# Refining a nanobody against a Gemmatimonas GxxExxY protein

This site poses a problem of mixed chemistry. An exposed leucine and small residues on a helix lie among charged side chains, while neighboring loops offer backbone groups for hydrogen bonding. A binder has to cover the nonpolar surface without burying polar groups that lack a partner.

The target is a GxxExxY protein from Gemmatimonas sp., and the binder is a 113-residue nanobody. Every structure and outcome here comes from prediction, not from laboratory measurement.

Target sequence: MMDDSLTDGITADVVDASIQIHRDLGPGLLEWVYELPLKDEIERRGYVVERQKELPLTYRGRTLNHAFRMDLLVNGRILVEVKSSERPSRVHARELFTSLRIMRLPVGLVTNFGLDRMIDGSNRVTTQRFVP

Starting nanobody: QVQLQESGGGLVQPGGSLRLSCAASGTTLSSLTLGWYRQAPGKERELVASIYGRSKTKYAESVEGRFTISRDNVKNTLYLQMNSLKPEDTAMYYCRDEVSGSWGQGTQVTVSS

Predicted structure:
């Protein structure tokens, strides 16, 4: 498991990258428009990013290929969901939590470009912080 | 696959210095996010220093100001310069590629009089 302080540093870089993209492009564009610029900026900052990675889902003994697709995966550990919605990012954080559990990933980030301020559109989600 | 090999450990007196090396092979791209960890007997493995992004570094509080992480991207080699060594720094030191999760086999550092 990647150290918590290193993960914090990387997620801060992702948030800062999303703020830059949001400032440059403004809100209200389609989600996929933000994905590539965000991927490029994260890579420029020195990280490995996989885009549109598909995950098979096993359900009742059957494997459903291409059943789930993640937006961005940073350094193989941090799932970044890209949204362009006027709805609160808390709704999208619940979807991200489910994705993290399916993917067995410890950390994710909602980046919602649809709000006036990017800071209101950023939510970090972790599955490991709820351990009793 | 990324393969990691540490070297440069040894026995040193308190206040001394050592430079650890970690040679990486298998790919050049994963070297951008790397870390040094250590494990003392009876303790859990802990992060000592990491290098991430283009040039960002992070250090454990206990080593900050004394240790310096660096890398040579041409040689795919990670370094840990350890100065002002203390007996508390005695441990097995491991390098890790944080992207692949691969570990080296470790190199022993022993600081004693």
């Amino acid at each position: 498991m990647m150290d918590d302080s290193l993960t914090d540093g990387i997620t801060a870089d992702v948030v800062d990258a999303s703020i830059q993209i949001h400032r440059d492009l403004g809100p209200g564009l389609l989600e996929w428009v933000y994905e590539l610029p965000l991927k490029d900026e994260i890579e420029r900052r020195g990280y490995v990013v996989e885009r549109q990675k598909e995950l098979p889902l096993t359900y009742r003994g059957r494997t459903l290929n291409h059943a789930f697709r993640m937006d961005l995966l940073v350094n193989g550990r941090i799932l970044v969901e890209v949204k362009s919605s006027e709805r609160p990012s808390r709704v999208h954080a619940r979807e991200l939590f489910t994705s993290l559990r399916i993917m067995r990933l410890p950390v994710g980030l909602v980046t919602n470009f649809g709000l006036d301020r990017m800071i209101d559109g950023s939510n970090r989600v972790t599955t490991q912080r709820f351990v009793p | 696959q990324v393969q990691l090999q540490e070297s440069g450990g040894g026995l040193v007196q308190p206040g001394g210095s050592l430079r650890l090396s970690c040679a990486a092979s298998g790919t050049t791209l994963s070297s951008l996010t790397l870390g040094w960890y250590r494990q003392a007997p009876g303790k859990e493995r802990e992060l000592v220093a990491s290098i991430y992004g283009r040039s960002k570094t992070k250090y454990a509080e206990s080593v900050e100001g004394r240790f310096t992480i660096s890398r040579d991207n041409v040689k795919n080699t990670l370094y840990l310069q350890m100065n002002s060594l203390k007996p508390e720094d005695t441990a097995m030191y491991y390098c890790r590629d944080e992207v692949s999760g691969s570990w080296g086999q470790g190199t022993q550092v022993t600081v004693s009089s």

Numbering runs sequentially along each chain and follows no antibody scheme. At the start, the binder's Thr33, Ser50, Tyr52 and Glu98 gather around target Leu6, while its Arg54 hydrogen-bonds to the backbone of target Arg44 and Arg45. Each variant is compared with the baseline, the best design so far.

## V99G

Binder Val99, in CDR3, rests against target Asn75. The V99G mutation is predicted to compromise affinity for the target, so the baseline stays.

The model cannot place this variant confidently. Glycine removes the side chain and frees the backbone, which may cost both packing and loop order.

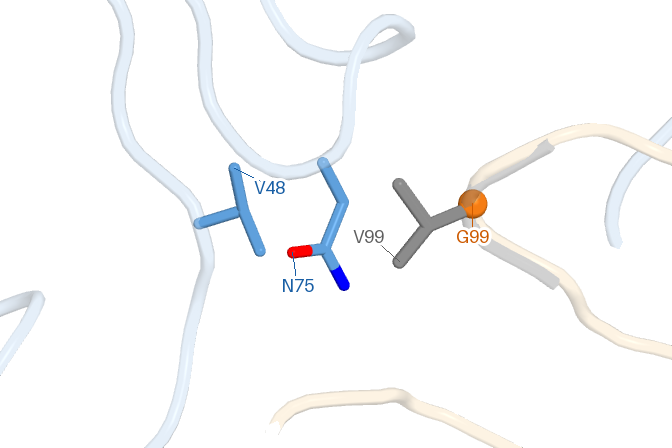
V99G is overlaid on the baseline pose near target Val48 and Asn75, with the old side chain gray, the new one orange and target residues blue. Dashes in these pictures mark polar contacts in a single prediction; the text follows the consensus of the predictions, so the two can differ.

## K56W

Binder Lys56, in CDR2, forms a salt bridge with target Asp13. For the K56W variant, binding probably deteriorates, and the mutation is dropped.

No reliable pose emerges. Tryptophan is bulky and uncharged, so it plausibly leaves the aspartate without a counter-charge.

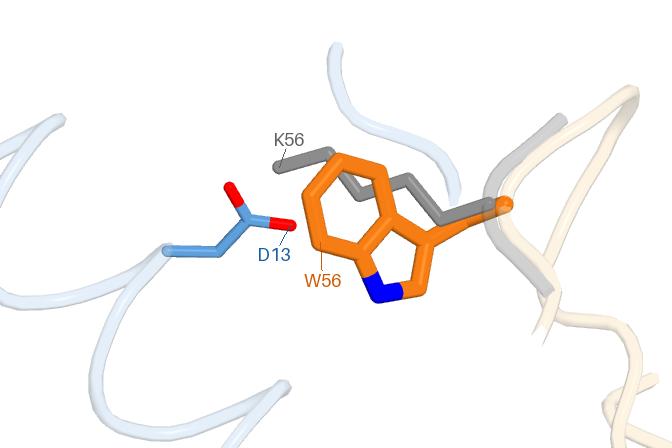
K56W is overlaid on the baseline pose beside target Asp13.

## K56R

Arginine now replaces the same lysine, the partner of target Asp13. By the model's reckoning, the K56R variant is about as good a binder as the baseline, which keeps Lys56.

The pose is uncertain, so a new salt bridge cannot be assumed. Still, the contrast with tryptophan suggests that positive charge suits this position.

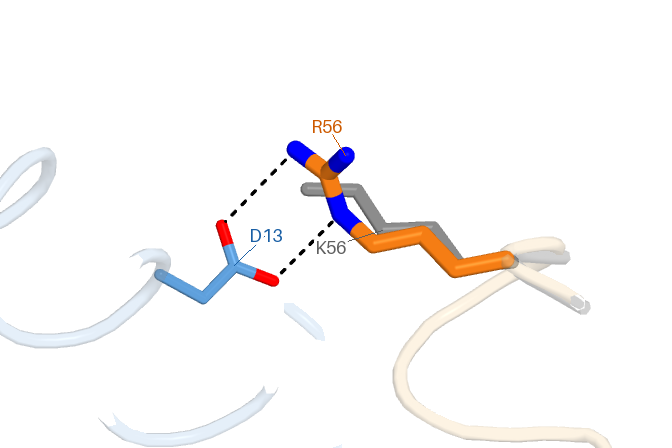
K56R is shown with target Asp13.

## L32R

Binder Leu32, in CDR1, lies against target Gly46. Per the model, L32R probably boosts affinity, and it enters the baseline.

Arg32 only grazes target Val48, while binder Val99 gains packing against that same valine. A small shift in how the loops sit may be responsible, but the arginine's own contacts do not explain the gain.

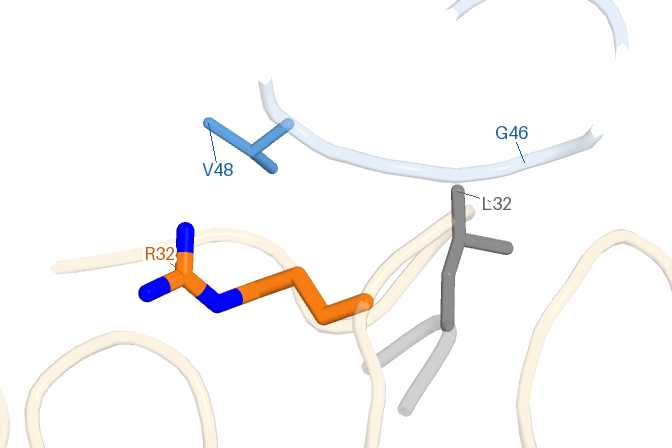
L32R is shown with target Gly46 and Val48.

## S50N

Binder Ser50, in CDR2, touches target Leu6. The S50N variant probably binds about as strongly as the baseline, so serine stays.

Asn50 also meets Leu6, but binder Glu98 loses its contact with that leucine. The larger side chain may simply trade one contact for another.

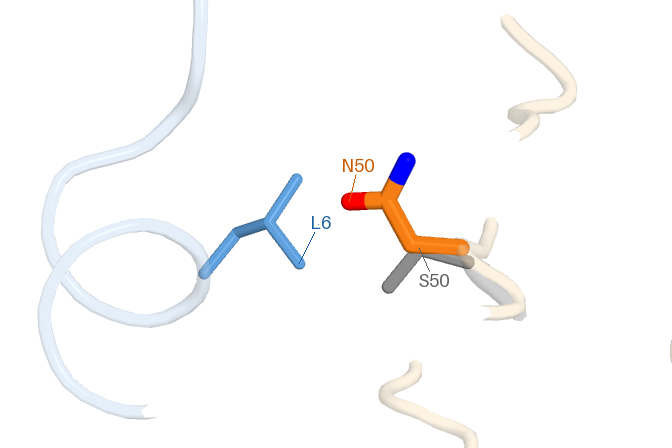
S50N is shown with target Leu6.

## S31Y, K56R and K58E

Binder Ser31, in CDR1, brushes target Gly46 and Tyr47; in CDR2, Lys56 pairs with target Asp13 and Lys58 leans on target Ser5. Together, S31Y, K56R and K58E are predicted to compromise affinity severely, and none is kept.

The complex has no dependable pose. K56R alone was roughly neutral on an earlier baseline, so suspicion falls on the bulk of Tyr31 or on placing Glu58 near a target stretch rich in aspartates. This variant cannot separate them.

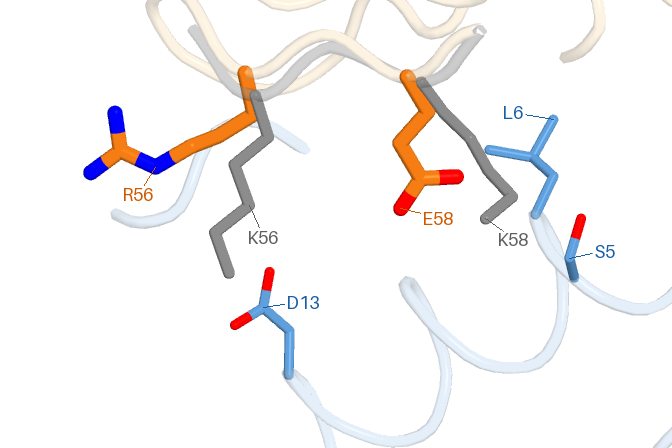
K56R and K58E are overlaid on the baseline pose near target Ser5, Leu6 and Asp13.

## E98S

In the current baseline, CDR3 residue Glu98 contacts target Leu6 and forms a salt bridge with target Arg77. For the E98S variant, binding probably deteriorates sharply, and it is set aside.

The model finds no convincing placement. Serine is short and neutral, so the likely cost is the lost charge pair, perhaps along with the packing.

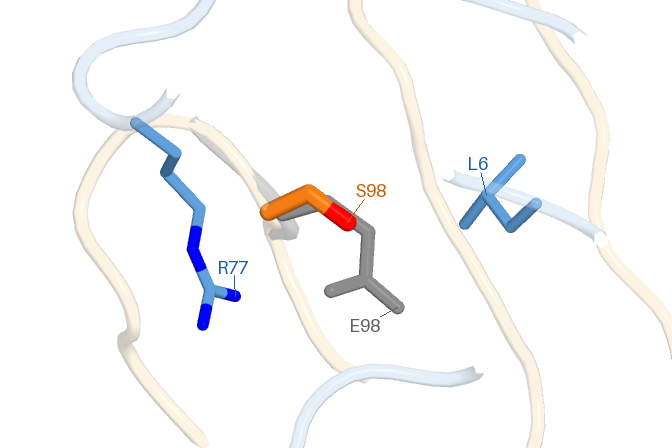
E98S is overlaid on the baseline pose near target Leu6 and Arg77.

## K58I

Binder Lys58 sits against target Ser5 and makes no salt bridge. By the model's reckoning, the K58I variant is a stronger binder than the baseline, and it is carried forward.

Ile58 meets the same serine. A compact nonpolar side chain may cover this part of the helix with less cost in lost flexibility and hydration than lysine pays.

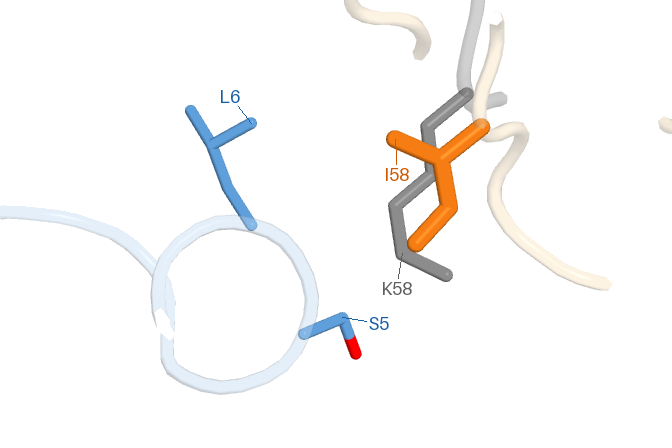
K58I is shown with target Ser5 and Leu6.

## S31A, E98D and V99A

Binder Ser31 lightly touches target Gly46 and Tyr47, Glu98 lies against target Leu6, and Val99 contacts target Val48 and Asn75. Per the model, S31A, E98D and V99A together probably boost affinity, and all three join the baseline.

Both alanines keep their predecessors' contacts. Asp98 gives up Leu6 but hydrogen-bonds to target Asn75 and forms a salt bridge with target Arg77. The shorter acid may fit this polar patch more neatly, although no single mutation can take the credit.

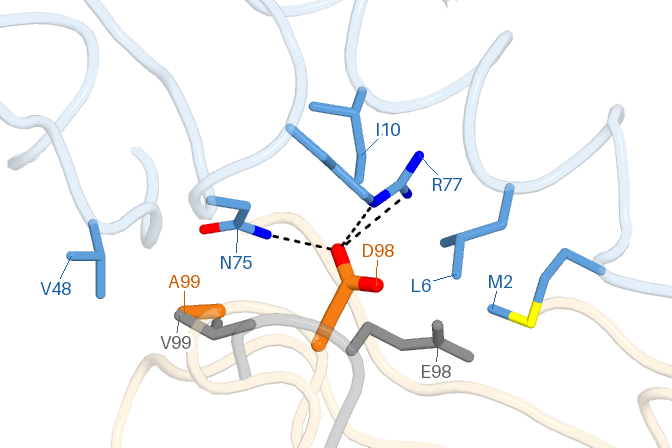
E98D and V99A are shown with target residues including Leu6, Val48, Asn75 and Arg77.

## G53D

The backbone of binder Gly53, in CDR2, hydrogen-bonds to target Tyr47. The G53D variant probably binds far less strongly, so glycine remains.

Its pose is unresolved. Where backbone approaches the target this closely, any side chain may crowd the contact or disfavor the loop's shape.

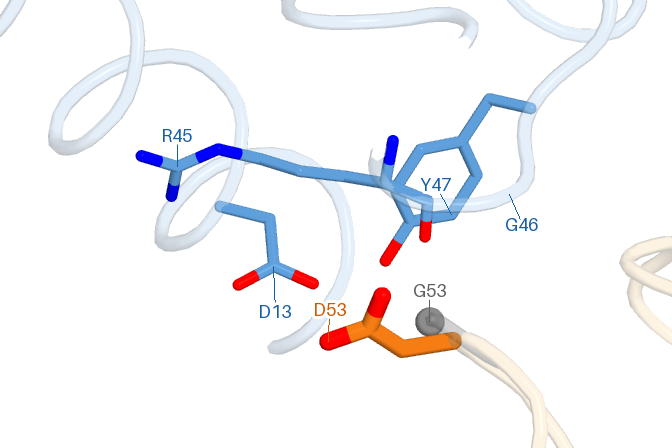
G53D is overlaid on the baseline pose near target Asp13, Arg45, Gly46 and Tyr47.

## Y52W

Binder Tyr52, in CDR2, lies across target Leu6 and Gly9. The Y52W mutation is expected to compromise affinity greatly and is not adopted.

The prediction gives no trustworthy arrangement. A helical glycine leaves a shallow hollow for a ring, and this one may fit tyrosine but not the wider indole.

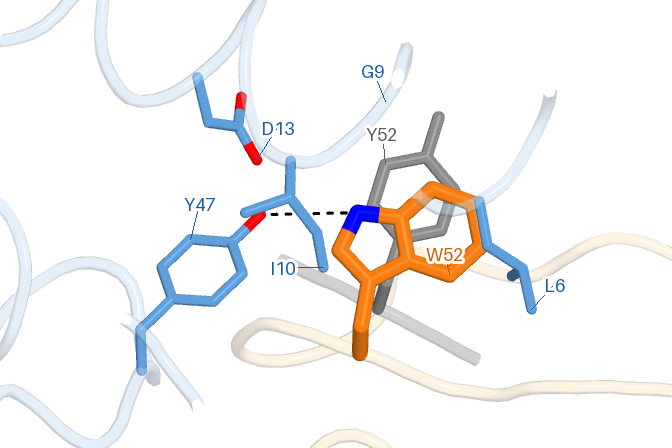
Y52W is shown with target Leu6, Gly9, Ile10, Asp13 and Tyr47.

## R96K

Binder Arg96, in CDR3, touches target Met2 and sits near the like charge of target Arg77. For the R96K variant, binding probably persists about unchanged, and so does the baseline.

Lys96 makes no consistent contact with the target, suggesting that the Met2 contact contributes little.

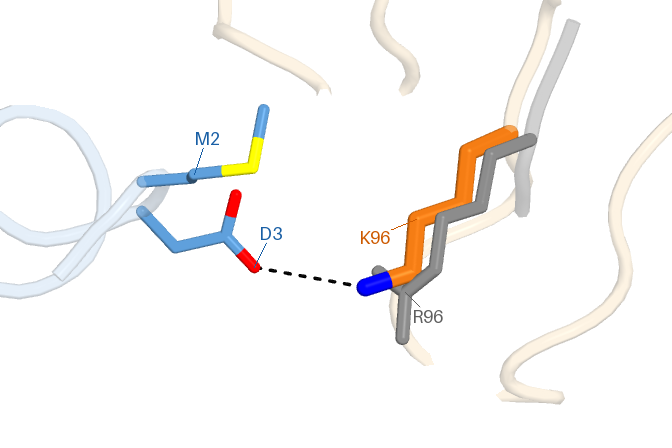
R96K is shown with target Met2 and Asp3.

## A99N

Binder Ala99 nestles against target Val48 and Asn75. By the model's reckoning, the A99N variant is about as good a binder as the baseline, so alanine stays.

Asn99 keeps the Val48 contact and hydrogen-bonds to target Asn75 and the Gly46 backbone. In the binder's framework, Tyr37 gains a hydrogen bond to target Arg77, and Leu47 reaches target Asp4 and Leu6. However, binder Thr33 loses its bond to Asn75. That loss, and the cost of stripping water from polar groups, may cancel the additions.

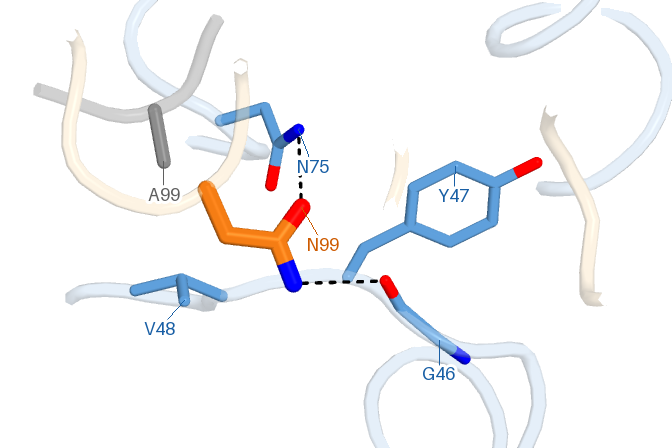
A99N is shown with target Gly46, Tyr47, Val48 and Asn75.

## R96S

Serine now replaces binder Arg96, which borders target Met2 and Arg77. Per the model, R96S probably leaves affinity much as it is, and it is not carried forward.

Ser96 has no lasting target contact. Since lysine and serine fare alike, neither the Met2 packing nor the possible repulsion from Arg77 seems decisive.

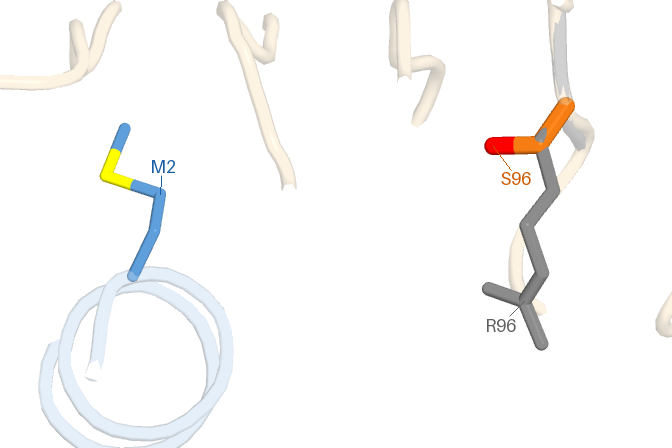
R96S is shown with target Met2.

## G53N, D98Y and A99T

Binder Gly53 bonds through its backbone to target Tyr47, Asp98 engages target Asn75 and Arg77, and Ala99 touches target Val48 and Asn75. The variant with G53N, D98Y and A99T probably binds much less strongly, and the baseline stands.

No firm pose is obtained. The result fits the earlier losses on replacing Gly53 or removing the acid at 98, but the blame cannot be divided among these mutations.

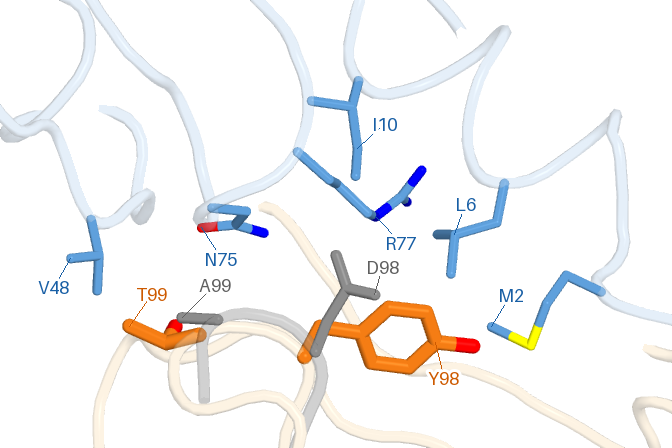
D98Y and A99T are overlaid on the baseline pose near target residues including Leu6, Val48, Asn75 and Arg77.

## The resulting design

The best design carries S31A, L32R, K58I, E98D and V99A. It is predicted to bind far better than the starting nanobody, with moderate confidence in its modelled interface.

Final sequence: QVQLQESGGGLVQPGGSLRLSCAASGTTLSARTLGWYRQAPGKERELVASIYGRSKTIYAESVEGRFTISRDNVKNTLYLQMNSLKPEDTAMYYCRDDASGSWGQGTQVTVSS

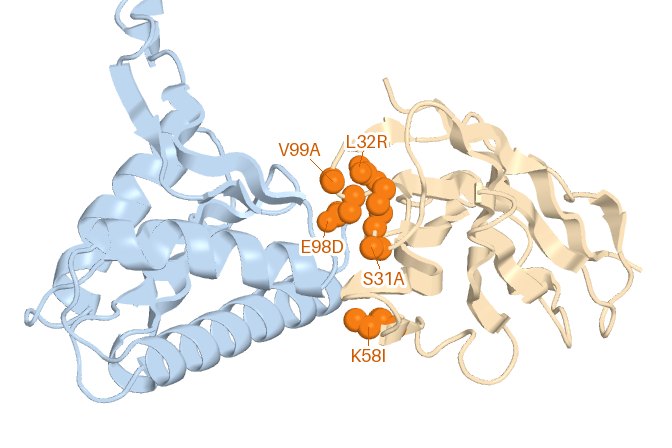
The whole final complex shows the target in pale blue and the binder in pale orange, with side chains that differ from the start as orange spheres.

## What this target wants from a binder

The predictions favor a close fit along the target helix, with binder Tyr52 over Leu6 and Gly9 and nonpolar Ile58 against Ser5. Binder Thr33 and Arg54, never varied, supply hydrogen bonds to target Asn75 and the backbone of Arg44 and Arg45. Charge pairs flank this center: a positive residue at binder position 56 for target Asp13, and an acid at 98 for target Arg77.

They also favor glycine at binder position 53 and a modest side chain at 99, beside target Val48 and Asn75. Arginine is preferred to leucine at 32 for unclear reasons, while positions 50 and 96 tolerate the substitutions tried. The changes to avoid, by these predictions, are tryptophan at 52 or 56, a side chain at 53, glycine at 99 and loss of the acid at 98.